Designing a minibinder against ribosome-binding factor A

The target is ribosome-binding factor A from Actinomycetota.

Target sequence: MGVDRFPRMRRVNAIVWEVLAAEVHGLSDPRLSGVTITGVETSPDLRRAVVFFSSADMGRLEETGEGLASAAGRLQALLASQVRLKYTPRLEFRPDRGVIAGMKIEDLLMGAPTPGPGGGE

Starting binder sequence: GEVEARVFMRASEYGEVFVTGLFSRPVSREVAREIVRRVAEKYGLEELAEEFERKPGNPTSFLFAVERPVEEAEKYSSFAVFRLRVRQ

All structures and changes in binding described here are computational predictions, and none was confirmed by measurement.

The first trial, R10N, is expected to reduce affinity greatly. Binder R10, on the first strand, lies against target T38 and F52 and forms a salt bridge with target D96. With asparagine there, the model cannot place the binder reliably. Asparagine is short and neutral, so it probably loses both the reach and the charge that this site uses. The starting design remains the parent sequence.

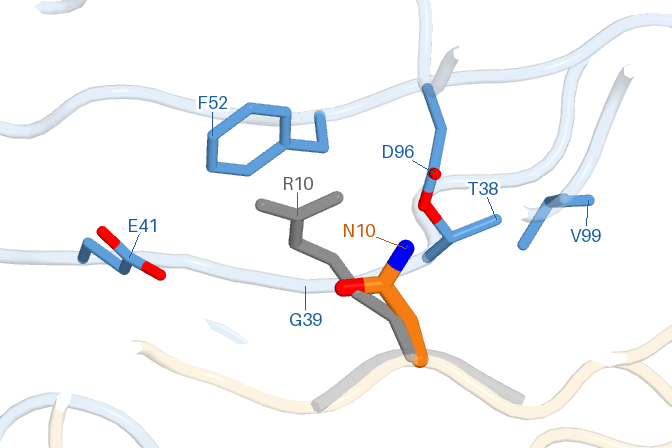
R10N laid onto the parent's pose near target T38, F52 and D96, with the old side chain gray, the new one orange and target residues blue. Throughout, dashed lines are the polar contacts of just the one model drawn; only those that persist from model to model count as bonds in the text.

With T20Y, the binder is much less likely to bind, by the model. Binder T20 sits on the second strand and rests against target T36. The tyrosine variant has no dependable pose from which to read contacts, but a large ring may simply not fit where a compact threonine does.

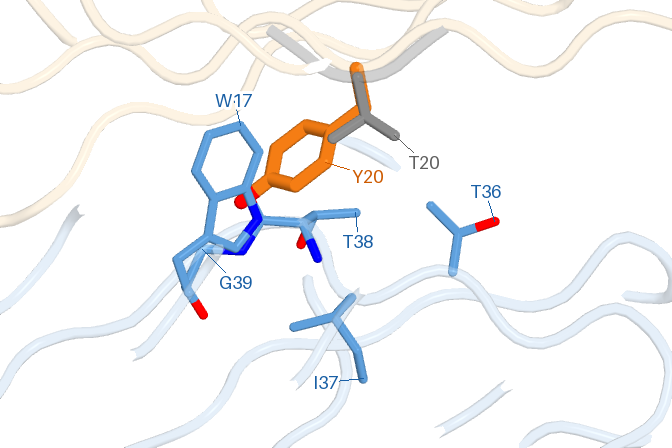
T20Y laid onto the parent's pose, near target T36, I37 and T38.

At the same position, T20I is computed to be strongly unfavorable. Again the binder finds no reliable placement. Isoleucine keeps threonine's branched shape but is somewhat larger and lacks its hydroxyl. Together, the two replacements suggest that the spot beside target T36 suits a small polar residue, although they do not separate size from polarity.

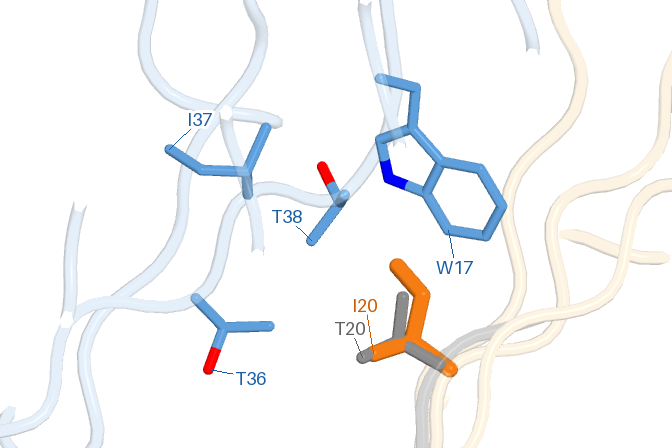
T20I laid onto the parent's pose, near target T36, I37 and T38.

Next comes E16Q, which is expected to enhance affinity greatly. On the second strand, binder E16 touches target R10 and N13 and hydrogen bonds to N13. Glutamine keeps that bond and the R10 contact, and adds a hydrogen bond to the backbone of target R10. Its amide can donate a hydrogen to a backbone carbonyl, which a charged glutamate cannot, and this may explain the gain.

In the neighboring loop, binder E13 settles against target E41, while binder Y14 gains contact with target N13 and a hydrogen bond to the backbone of target T42. Binder L63 loses touch with target A21. E16Q is carried forward into the parent sequence.

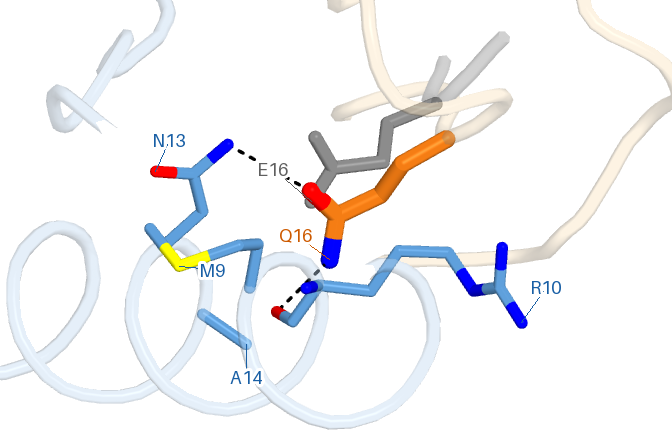
E16Q beside target M9, R10, N13 and A14.

For R10E, predicted binding is far weaker. The model gives no trustworthy pose once the arginine that pairs with target D96 and lies over target F52 is gone. Glutamate would bring a negative charge toward that aspartate. Since neutral asparagine also fared badly, repulsion is probably only part of the problem, and the long, positive side chain itself seems to matter.

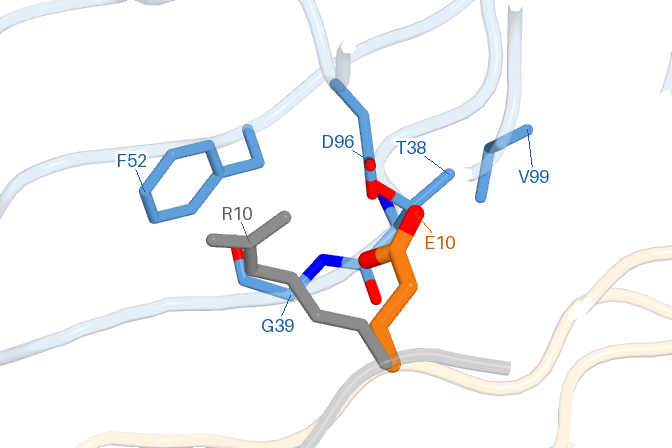
R10E laid onto the parent's pose, near target T38, F52 and D96.

The replacement R83Y is expected to hurt considerably. Binder R83, on the fourth strand, only grazes target E106 and M110. Tyrosine instead lies against target I105, and the pose shifts. New contacts appear, including binder F8 with target S54 and binder R38 with target L108, but binder F18 leaves target N13 and V40, and the salt bridge from binder K55 to target E18 breaks. The ring may favor an arrangement that gains at the edge and costs more at the center.

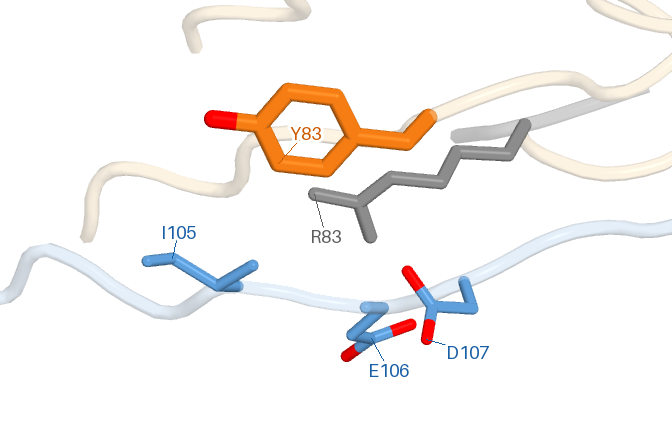
R83Y with the old binder laid onto the new pose, near target I105, E106 and D107.

F18Y makes the binder much less likely to bind, by the model. Binder F18, on the second strand, nestles among target N13, W17, G39 and V40. Tyrosine keeps W17 and G39 and hydrogen bonds to the V40 backbone, but loses the close fit against N13 and V40. Binder L63 regains target A21, yet binder Q16 loses its bond to target N13 and binder E13 eases away from target E41. The site seems to have little room for an extra hydroxyl, even one that finds a partner.

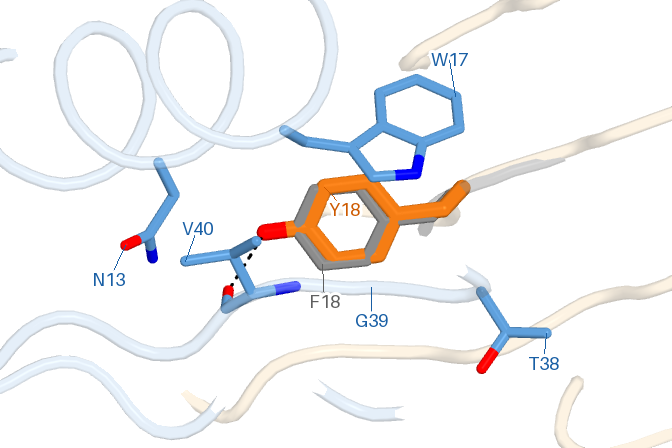
F18Y among target N13, W17, G39 and V40.

On the third strand, L63I is computed to be unfavorable. Binder L63 leans on target W17, and isoleucine keeps that contact while adding target E18. The contacts do not explain the loss, though branching closer to the backbone may change how the side chain meets the tryptophan.

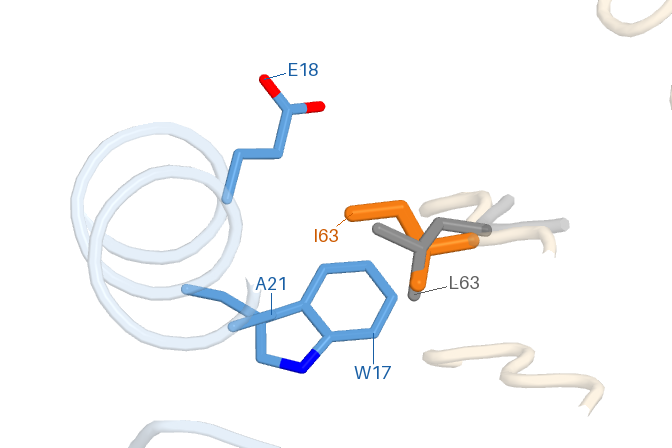
L63I beside target W17, E18 and A21.

The trial of S12H gives weaker predicted binding. Binder S12, on the first strand, only brushes target N13 and E41. Histidine reaches target G39, E41 and F52 and hydrogen bonds to E41, and binder F8, Y14 and F18 also pick up contacts. However, binder Y14 loses target N13 and its bond to the target T42 backbone, and binder Q16 loses its bond to target N13. Making room for the ring appears to disturb interactions worth more than those it adds.

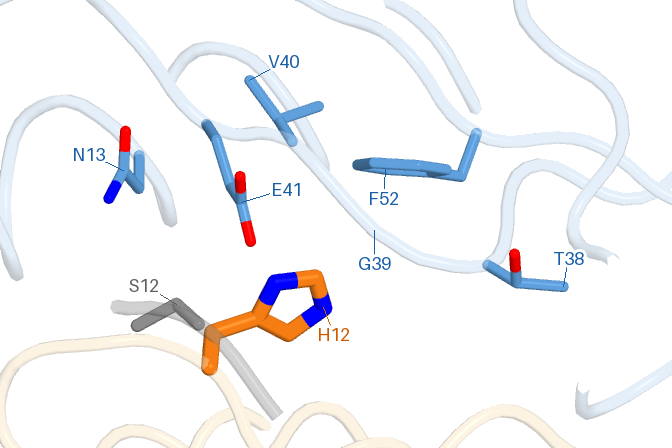
S12H near target N13, G39, E41 and F52.

F18V is expected to reduce affinity sharply, and the model no longer settles on a pose. Valine is hydrophobic but much smaller than phenylalanine, so it probably cannot span the space between target N13, W17, G39 and V40. Hydrophobic character alone does not seem sufficient here.

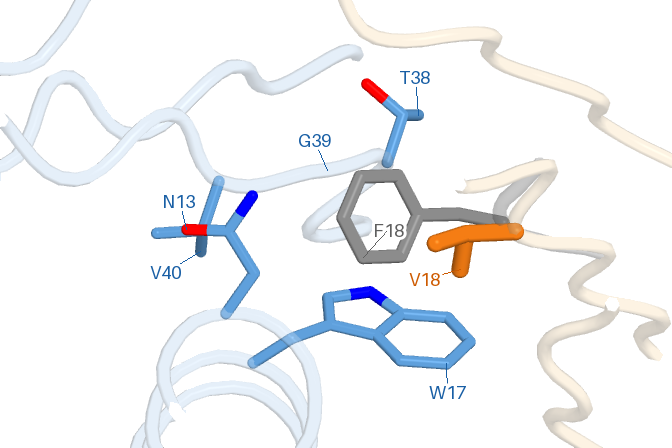
F18V laid onto the parent's pose, among target N13, W17, G39 and V40.

With F64L, predicted binding is essentially unchanged. Either residue at this third-strand position makes only glancing contact with target W17, although neighboring binder A65 loses its contact with that tryptophan in the variant. Adjacent side chains on a strand usually point to opposite faces, which may explain why position 64 is more tolerant than 63. The parent sequence keeps F64.

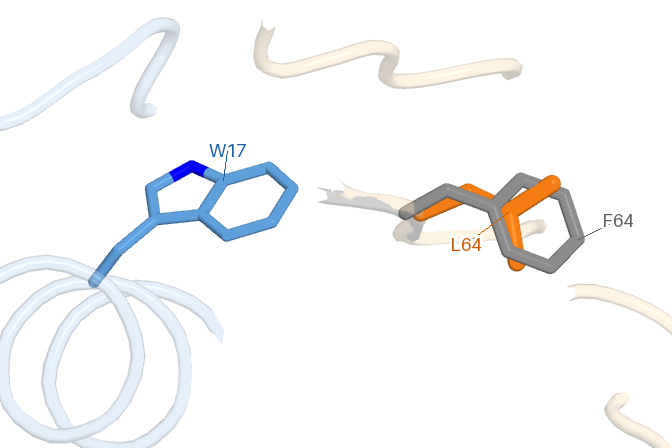
F64L near target W17.

The replacement L22K is expected to help. Binder L22, on the second strand, hardly reaches target T36. Lysine lies against T36 and hydrogen bonds both to it and to the backbone of target V35. Its long, flexible chain ends in a hydrogen bond donor, which likely suits these polar groups better than leucine does. L22K joins E16Q in the parent sequence.

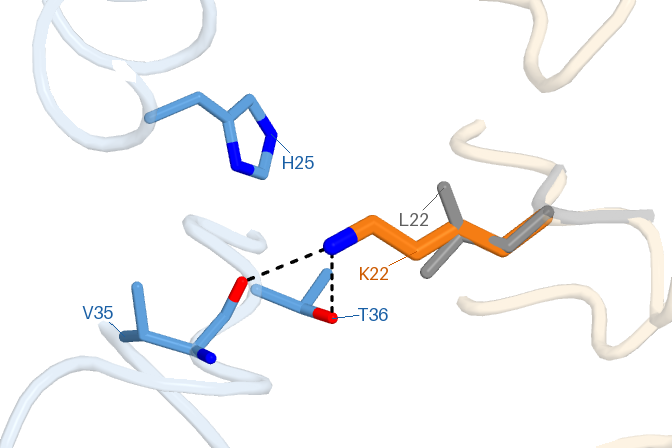
L22K near target H25, V35 and T36.

F79V leaves the binder less likely to bind, by the model. Binder F79, on the fourth strand, covers target V99, G102, M103 and E106 along a helix. Valine keeps V99 and M103 and gains a backbone-to-backbone hydrogen bond with target K104, but gives up G102 and E106. Binder V81 also loses target E106. New contacts elsewhere, including binder E34 with target M110 and binder R38 with target L108, evidently do not compensate. A broad ring probably suits the flat patch left by the target's glycine.

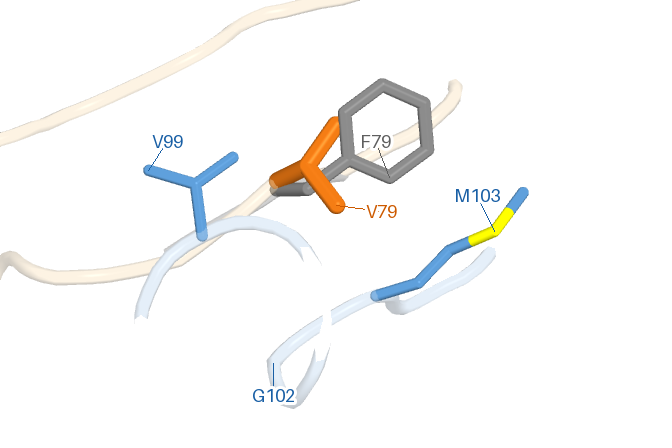
F79V with the old binder laid onto the new pose, near target V99, G102 and M103.

R83I is computed to be roughly neutral. In the current parent sequence, binder R83 touches target M110, whereas isoleucine makes no consistent target contact. The arginine therefore seems to contribute little, which suggests that the R83Y penalty came from introducing tyrosine more than from removing arginine. R83 is retained.

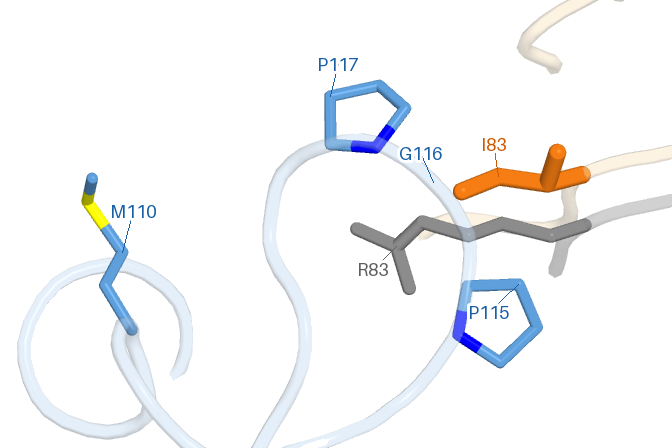
R83I near target M110, P115, G116 and P117.

For F18W, predicted binding is much weaker. Tryptophan keeps target N13, W17 and G39 and adds A14, but loses V40. Binder Q16 again loses its bond to target N13, and binder L63 loses the contact it now makes with target E18. With larger and smaller replacements all faring poorly, this site appears closely matched to phenylalanine.

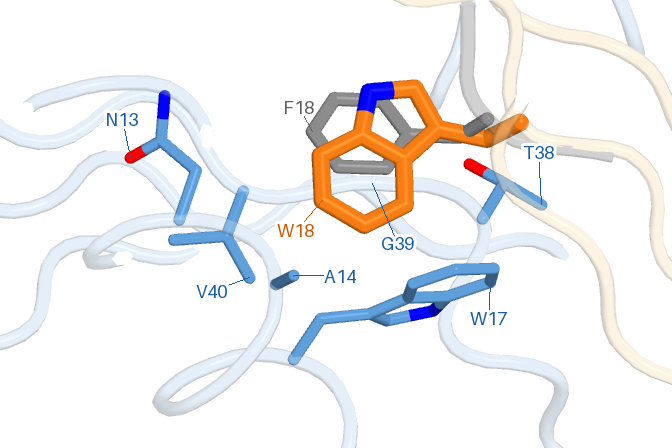
F18W among target N13, A14, W17, G39 and V40.

L63Y is expected to hurt substantially. Binder L63 touches target W17 and E18, while tyrosine keeps W17 and trades E18 for A21. The salt bridge between binder K55 and target E18 also disappears, perhaps because the ring crowds that stretch of helix. As isoleucine was unfavorable too, leucine's particular shape seems to matter.

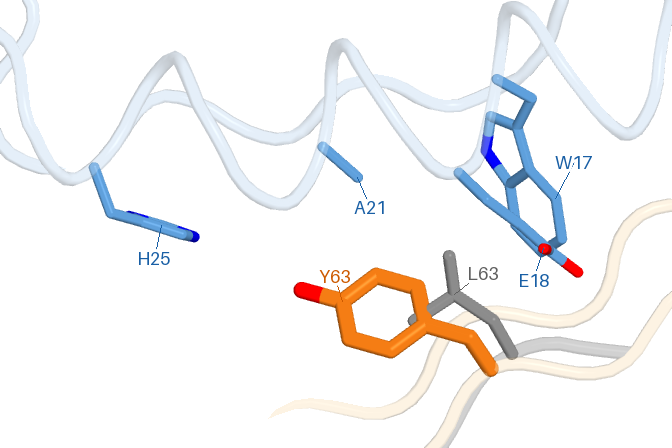
L63Y near target W17, E18, A21 and H25.

The best design overall is E16Q+L22K, which the model finds far more likely to bind than the starting design, with a confidently predicted interface.

Final binder sequence: GEVEARVFMRASEYGQVFVTGKFSRPVSREVAREIVRRVAEKYGLEELAEEFERKPGNPTSFLFAVERPVEEAEKYSSFAVFRLRVRQ

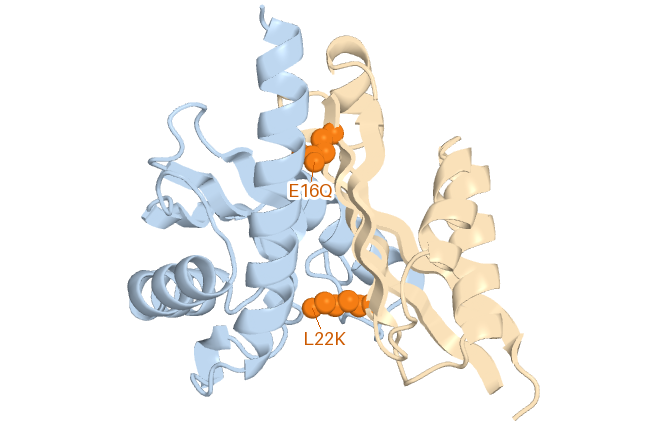
The final complex, with the target pale blue, the binder pale orange and the side chains of E16Q and L22K as orange spheres.

Against this target, the predictions favor an interface built on a few closely fitted side chains. Binder position 18 needs phenylalanine among target N13, W17, G39 and V40, and position 10 needs arginine reaching across target F52 to D96. Position 20 favors a small polar threonine at target T36, position 63 leucine at target W17, and position 79 a broad aromatic ring over target G102 and M103. The predicted gains come with hydrogen bonds to the target's backbone, from glutamine at binder position 16 to target R10 and from lysine at 22 to target V35.

The predictions argue against removing the positive side chain at binder position 10, resizing 18, shrinking 79, putting isoleucine at 20 or 63, or introducing rings at 12, 20, 63 or 83. Leucine at 64 and isoleucine at 83 are tolerated without predicted benefit. Extra contacts are not favored when they come at the cost of the bonds made by binder Y14 and Q16 or the salt bridge from binder K55 to target E18.